The target is a bacterial protein containing an F420-non-reducing hydrogenase iron-sulfur subunit D domain. Its binding site combines helical surface with neighbouring loops.

Target sequence: MARVNLLGICCSWSPFACYNAAGMARMELPSNFDLIRVMCIGRINQALILRAFEYGADGVILLECQDEDCRYGPGPEVGHNNVQRVRKLLHLLGIGQKRLVEKNFAANEREELVAALWEFARDMEAMGTNPAKPSQEREGP

Starting binder, a 69-residue minibinder: DDEEEELMLRRAIQGFGILDYFLRRLLQEAAEDDDDDAEYLEEVLEIMRRIQRRYMRRLREYRRRRRRQ

Structure prediction before any mutation:
């Protein structure tokens, strides 16, 4: 059975603090999970999410700030609207809307973050590999 | 199985024609209005077309494999 590849895109403030706290507490995280940091999900080019699936991610989880923690406005509302545009594209491309997950965390919610990552991993494993993944052709003779 | 995957690929490829048409119209409108969305839409089109080529390639591979059996 092929392992799924999981990507987290994480705002640099409250959600990254949770992620660091989980690591410092030696909490176990899914082994097939990679994380990238961004200043704020509401300010990135949302094609980045689509490119992640093109490059081989089977699931993407967005780890977002809560409103009162967001330093960069436009905050979670603008970020959510942009995510919904991407979800429509994922549906139309045959990847599926459920491969993109949003979660918000306050800085003191490390247990909640870890639980969300494991739930995400289980859900993506149940879905299997994303159909848009790069070809698994032979690398040659 | 192979038949189920082939059907999924055909349906996705059929949808790409409609999506490509729609996105090109949106891109043209955004470019004419100097809308900030033009860069985003251009990038989406490029990614979509690469995914379409992958689905076409996978479909040809399944058909070739089926003939060898």
């Amino acid at each position: 059975m092929a392992r799924v590849n999981l990507l987290g895109i994480c705002c640099s403030w409250s959600p990254f603090a949770c992620y660091n706290a989980a690591g410092m507490a030696r909490m176990e995280l899914p082994s097939n999970f990679d994380l990238i940091r961004v200043m704020c999900i509401g300010r990135i080019n949302q094609a980045l999410i689509l490119r992640a699936f093109e490059y081989g991610a089977d699931g993407v989880i967005l780890l977002e700030c809560q409103d009162e923690d967001c330093r960069y406005g436009p905050g979670p509302e603008v970020g959510h609207n942009n995510v919904q545009r991407v979800r429509k594209l994922l549906h139309l491309l045959g990847i599926g809307q459920k491969r993109l997950v949003e979660k918000n965390f306050a800085a003191n919610e490390r247990e909640e973050l870890v639980a969300a990552l494991w739930e995400f991993a289980r859900d993506m494993e149940a879905m299997g590999t994303n159909p848009a993944k790069p070809s698994q052709e032979r690398e040659g003779p | 199985d192979d038949e189920e995957e082939e059907l999924m690929l055909r349906r996705a490829i059929q949808g790409f024609g409609i999506l490509d048409y729609f996105l090109r119209r949106l891109l043209q409108e955004a470019a004419e209005d100097d809308d900030d969305d033009a860069e985003y839409l251009e990038e989406v089109l490029e990614i979509m077309r690469r995914i379409q080529r992958r689905y076409m390639r996978r479909l040809r591979e399944y058909r070739r494999r089926r003939r060898r059996q």

The site includes a leucine patch (target L50, L89, L92 and L93), a charged pair (R51 and E54), a polar edge (N45 and Q46) and a loop from P131 to S135. Two binder helices face it, and all mutations are in the binder. Every structure and binding outcome here is computed, with nothing measured.

Problem: Binder Y40 touches target Q46 and A47, R50 pairs with target E54, and Y55 hydrogen-bonds to the target's L93 backbone. Should Y40->M, R50->Y and Y55->V bind worse than the starting design?

Solution: Yes, far worse by prediction, with no reliable placement on the target. Losing a salt bridge and the tyrosine's hydrogen bond could both contribute.

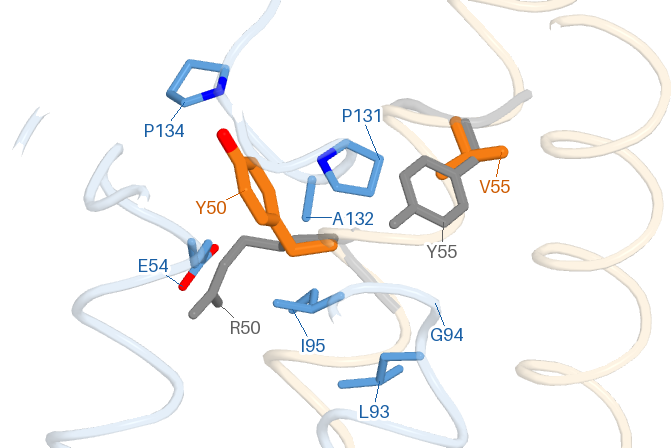
R50->Y and Y55->V, overlaid on the earlier pose near target E54, L93 and A132, with old side chains gray, new ones orange and target residues blue. Each close-up shows one of several predicted models, with close polar atoms joined by dashes; the text follows the consensus of the predictions, so the two can differ.

Problem: Binder R58 hydrogen-bonds to the backbone of target P131. Is R58->M predicted to hold on more tightly?

Solution: Seemingly not; its grip loosens and its pose is uncertain. Methionine's side chain cannot donate that bond, which likely helps anchor the loop.

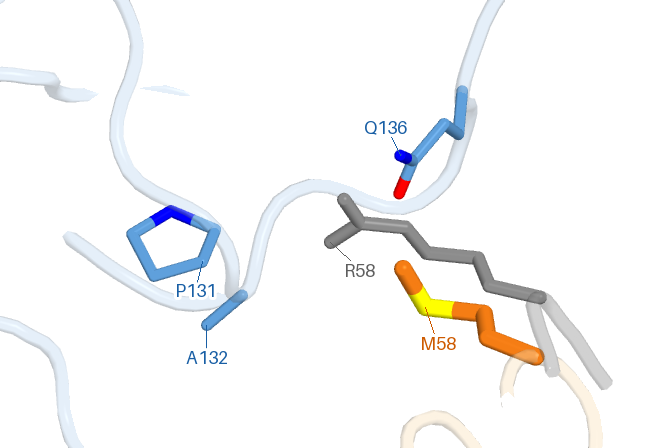
R58->M beside target P131 and A132.

Problem: Binder Y40 meets target Q46 and A47, V44 rests on target L50 and L89, and R57 has no lasting contact. Do Y40->L, V44->E and R57->S weaken the modelled interaction?

Solution: Yes, and the docking becomes unclear. A charge among leucines is one suspect.

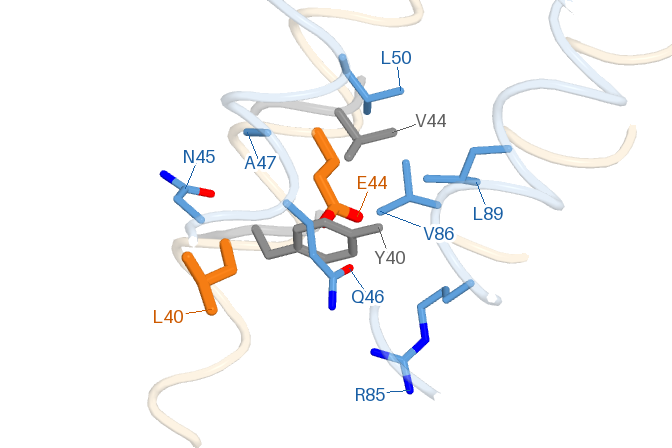
V44->E and Y40->L near target Q46, A47, L50 and L89.

Problem: Binder V44 touches the leucine patch, R50 pairs with target E54, and R54 bonds to the target backbone at E54 and A132. Should V44->F, R50->K and R54->K bind worse?

Solution: Yes, the prediction is far worse, without a dependable pose. Phenylalanine may crowd the patch, and lysine keeps arginine's charge but offers fewer hydrogen bonds.

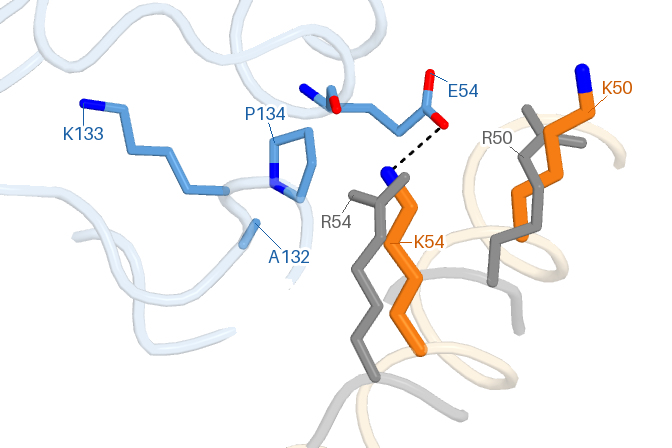
R54->K and R50->K near target E54, A132 and P134.

Problem: Binder E43 engages target N45 and R51, R54 grips the loop, and R57 is free. Do E43->P, R54->K and R57->V give a tighter predicted hold?

Solution: Seemingly not; it loosens, and no clear pose emerges. Proline may disturb the second helix, though lysine could also be responsible.

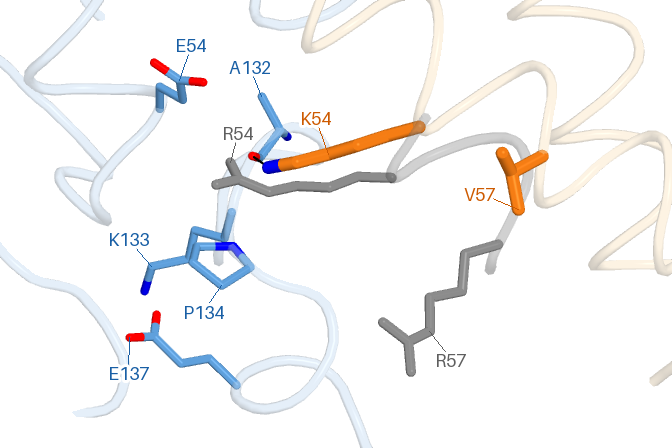
R54->K and R57->V near target E54, A132 and E137.

Problem: Binder F16 touches target L93, I47 lies against target L50, R51 and E54, and R57 is free. Do F16->I, I47->M and R57->T weaken predicted binding?

Solution: Yes, and the placement is doubtful. The reshaped hydrophobic side chains may fit less snugly.

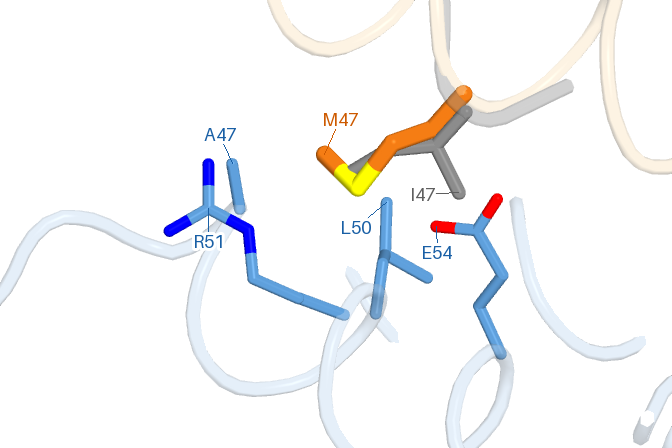
I47->M among target A47, L50, R51 and E54.

Problem: Binder F16 meets target L93, while I47 and R50 both reach target E54. Should F16->H, I47->F and R50->G bind worse?

Solution: Yes, far worse in the model, which cannot settle on a pose. Glycine removes a salt bridge and tends to destabilize helices, but either new ring could also fit badly.

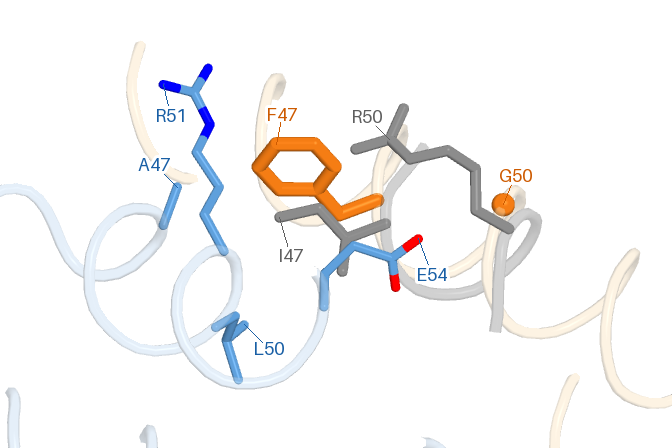
I47->F and R50->G near target L50, R51 and E54.

Problem: Binder V44 sits against target L50 and L89. Is V44->E alone expected to grip more tightly?

Solution: Seemingly not; the grip loosens and the pose is unresolved. This mutation is harmful by itself, probably because burying a carboxylate among leucines is costly.

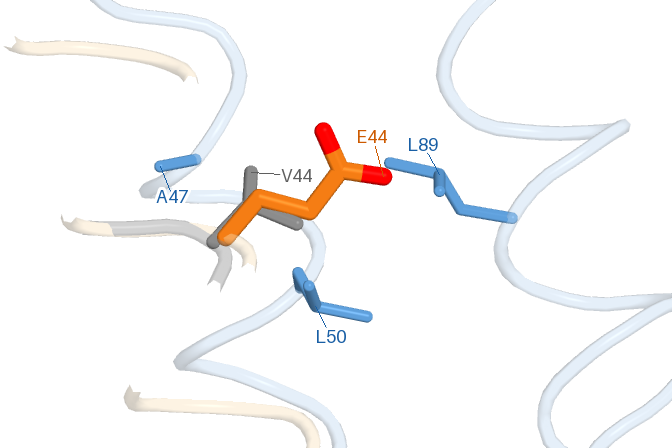
V44->E, overlaid on the earlier pose beside target A47, L50 and L89.

Problem: Binder E43 pairs with target R51, and V44 and I47 flank target L50. Do E43->Q, V44->M and I47->K weaken the computed interaction?

Solution: Yes, greatly, leaving no trustworthy pose. Lysine puts a positive charge near target L50 and R51, a plausible cause that is not isolated here.

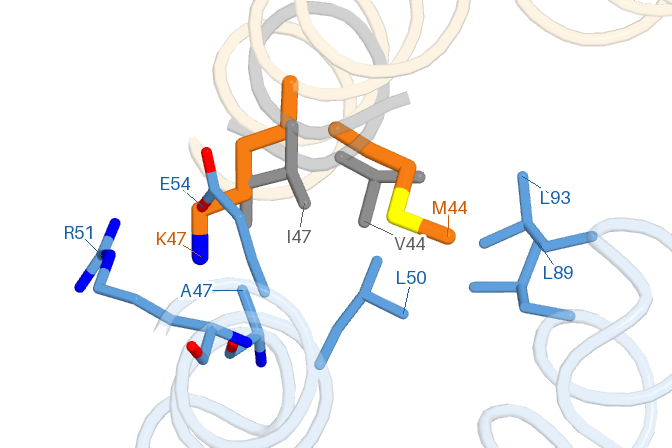
I47->K and V44->M, overlaid on the earlier pose near target L50, R51 and L89.

Problem: Binder L19 covers target L89 and L92, V44 touches target L50 and L89, and E61 has no stable contact. Should L19->A, V44->D and E61->R bind worse?

Solution: Yes, predicted binding falls and the docking is uncertain. Alanine likely covers less of the patch, while aspartate again brings it a charge.

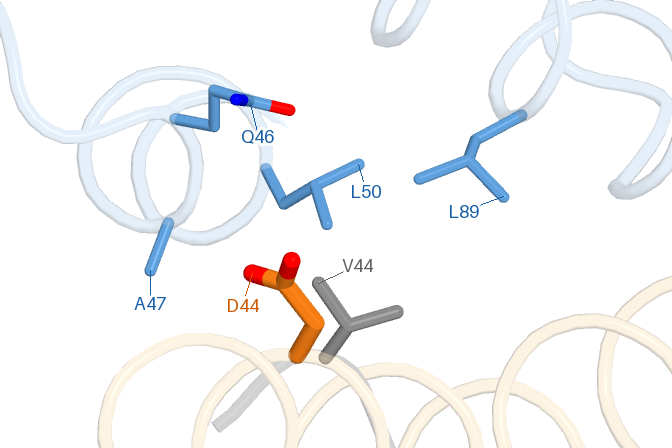
V44->D near target Q46, A47, L50 and L89.

Problem: Binder Y40 leans on target Q46 and A47. Does Y40->D hold on more tightly in the model?

Solution: Seemingly yes, and it becomes the running best. D40 touches target N45 and hydrogen-bonds to the Q46 side chain and the backbone of Q46 and A47. Binder V44 and I47 gain contact with target A47, although E43 loses its bond to target N45. Aspartate probably caps the start of this target helix, where backbone NH groups need partners.

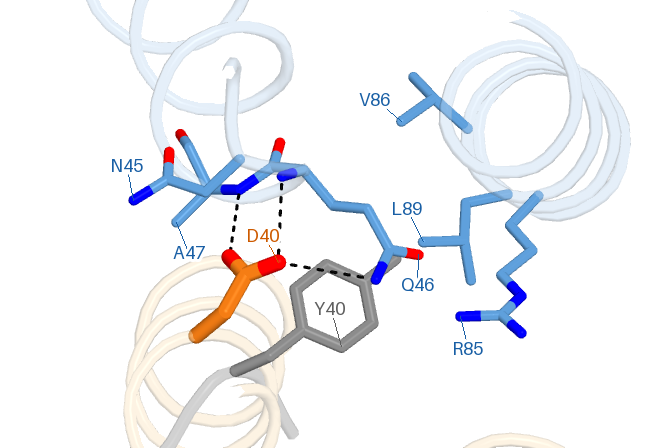
Y40->D beside target N45, Q46 and A47.

Problem: Binder D40 bonds to that helix end, V44 touches target Q46, A47 and L50, and Y55 bonds to the target's L93 backbone. Do D40->L, V44->L and Y55->M weaken predicted binding?

Solution: Yes, severely, and the pose becomes unreliable. The replacements at 40 and 55 cannot make those backbone bonds, which likely matters.

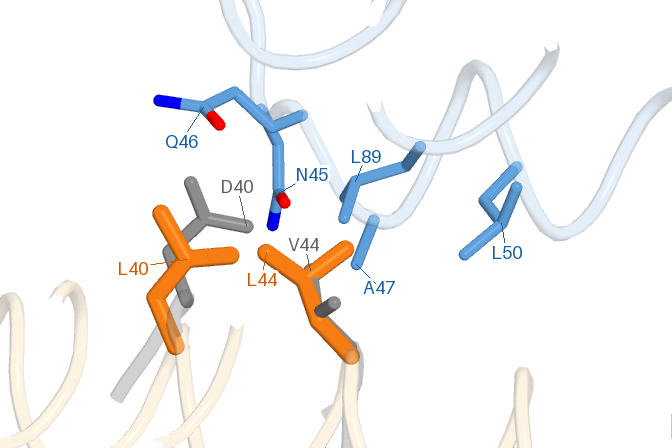
V44->L and D40->L near target N45, Q46, A47 and L50.

Problem: Binder L23 grazes target L89, Q28 has no lasting contact, and E43 forms a salt bridge with target R51. Should L23->Y, Q28->R and E43->Q bind worse than the running best?

Solution: No, this variant should bind better, and all its mutations carry forward. Y23 rests on target L89 and hydrogen-bonds to target Q46, while D40 loses its bond to that side chain. Q43 hydrogen-bonds to target R51, and R28 stays free. Tyrosine may suit this border between hydrophobic and polar surface, though the credit cannot be divided.

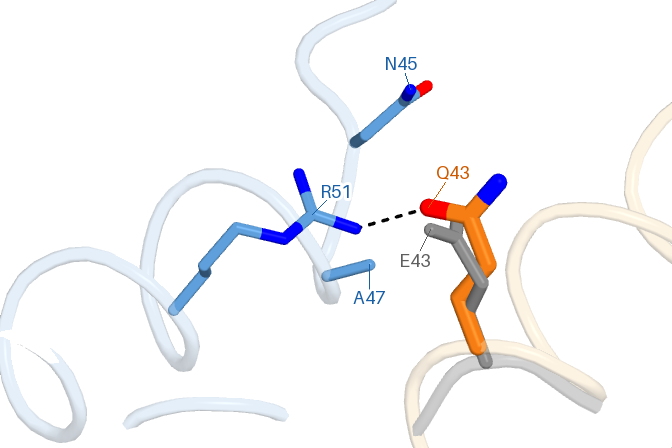
E43->Q near target N45, A47 and R51.

Problem: Binder F16 and D36 have no persistent contacts in the running best, and V44 touches target Q46 and A47. Do F16->L, D36->P and V44->L tighten the predicted hold?

Solution: Seemingly not; it loosens. L16 reaches target L93, L44 adds target L50 and L89, and P36 stays clear. However, Y23 loses its bond to target Q46, and L19 and D40 also lose contacts, suggesting that the binder shifts.

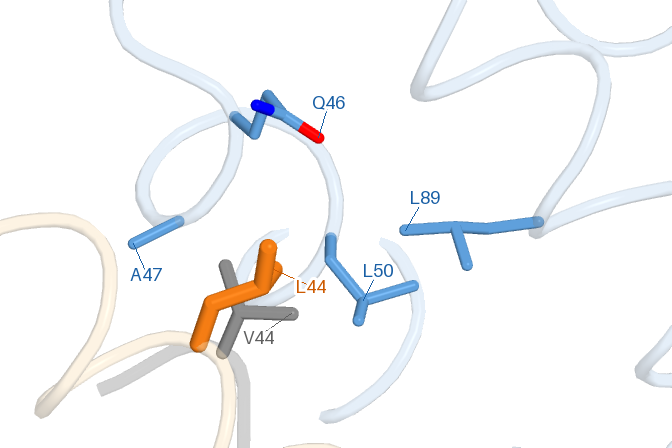
V44->L among target Q46, A47, L50 and L89.

Problem: With binder V44 against target Q46 and A47, does V44->L alone weaken the modelled interaction?

Solution: Yes. Leucine again reaches target L50 and L89, and the bond from binder Y23 to target Q46 again disappears. The extra bulk may displace a useful polar contact, so touching more of the target need not help.

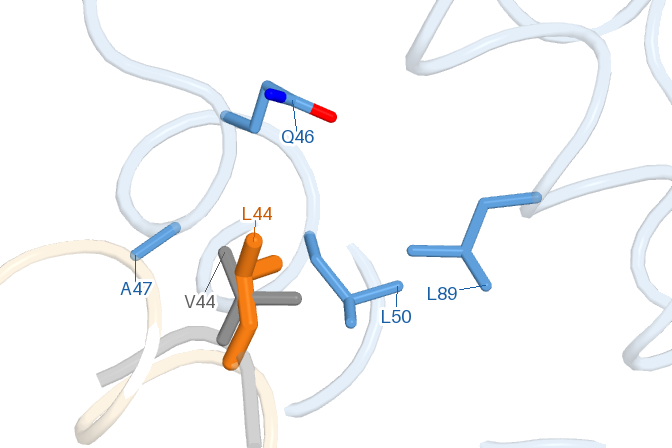
V44->L on its own, beside target Q46, A47, L50 and L89.

Problem: Binder A12 touches target L93, M48 touches target L89, and R54 bonds to the target's A132 backbone and lies along K133 and P134. Should A12->I, M48->F and R54->L bind worse?

Solution: Yes, far worse by prediction. I12 adds target G94, F48 moves to target L93, and L54 merely touches target A132. Binder M8 also leaves target G94 and P131. Binder E5 gains a salt bridge to target R138, apparently too little to offset the weaker hold on the loop.

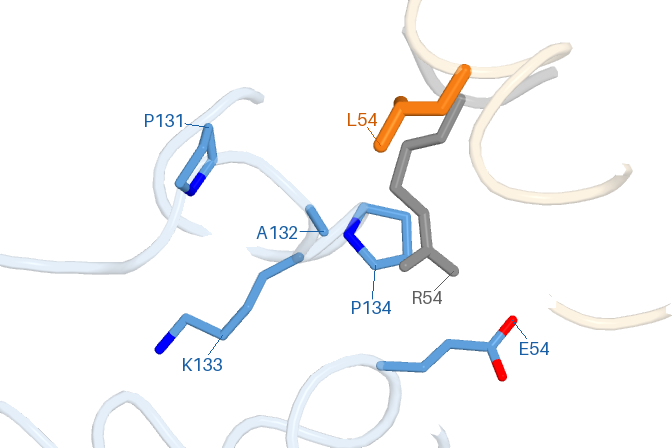
R54->L near target E54, A132, K133 and P134.

Problem: Binder G15 has no regular contact, L41 brushes target Q46, and I51 touches target E54 and A132. Are G15->N, L41->Y and I51->L expected to hold on more tightly?

Solution: Seemingly yes, and this becomes the running best. N15 rests against target L92 and hydrogen-bonds to its backbone, while F16 regains target L93. Y41 only skims target Q46 and R85, and L51 keeps just target E54. The new backbone bond is a plausible source of the gain, but it is not tested alone.

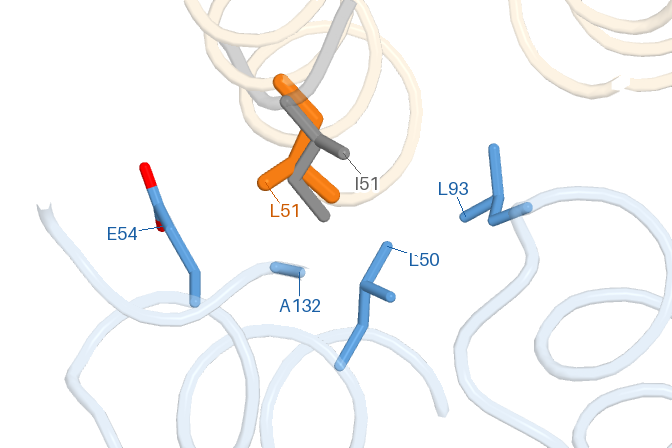
I51->L near target L50, E54, L93 and A132.

Problem: Binder R58 bonds to the target backbone at P131 and K133. Does R58->K weaken predicted binding?

Solution: No, it is essentially unaffected, and the running best stays. K58 keeps the bond to target K133, and binder Y41 gains one to target R85. Unlike methionine, lysine can still donate to the loop, which may be enough.

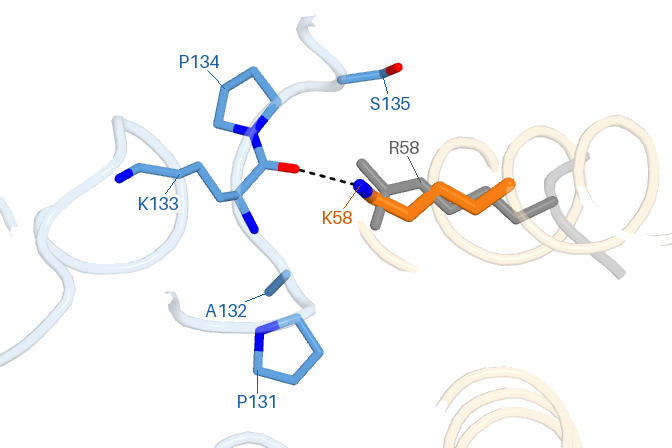
R58->K beside target P131, A132 and K133.

Problem: Binder N15 bonds to the target's L92 backbone, I47 spans target A47, L50, R51 and E54, and R50 pairs with target E54 while sitting near R51. Should N15->S, I47->L and R50->E bind worse?

Solution: Yes, the prediction is far worse. S15 loses the backbone bond, L47 loses target E54, and E50 pairs with target R51 but now faces the like charge of E54. Any of these might contribute.

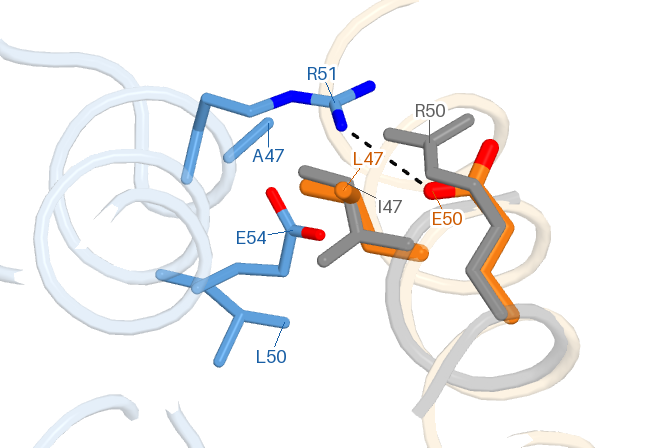
I47->L and R50->E near target L50, R51 and E54.

The best design overall carries G15->N, L23->Y, Q28->R, Y40->D, L41->Y, E43->Q and I51->L. It is predicted to bind far better than the start, with a confidently modelled interface.

Final sequence: DDEEEELMLRRAIQNFGILDYFYRRLLREAAEDDDDDAEDYEQVLEIMRRLQRRYMRRLREYRRRRRRQ

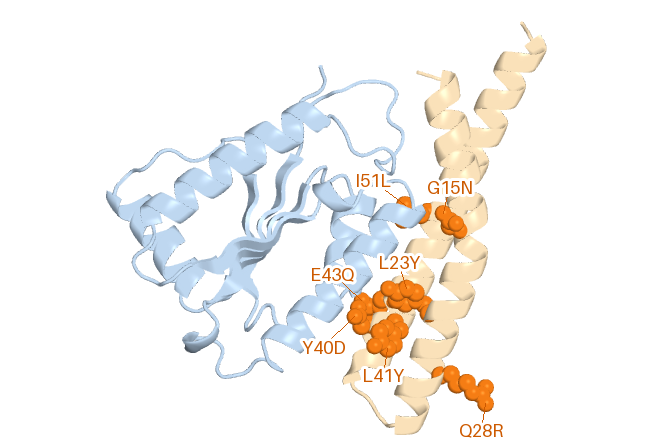
The final complex, with the target pale blue, the binder pale orange and side chains that differ from the start as orange spheres.

For this target, the predictions favor hydrophobic cover over the leucine patch, surrounded by hydrogen bonds to exposed backbone. Binder A12, F16, L19 and M48 supply the cover, with I47 against target L50. The clearest single gain is aspartate at binder 40, facing the backbone of target Q46 and A47. Position 58 favors a donor such as arginine or lysine, and 44 favors a compact valine.

With less certainty, since they change only in groups, the predictions favor binder N15 and Y55 for the backbone of target L92 and L93, Y23 for target Q46, R50 for target E54, and R54 for the loop. They argue against charge or extra bulk at binder 44, and against trading the hydrogen-bonding side chains at 40, 54, 55 and 58 for purely hydrophobic ones.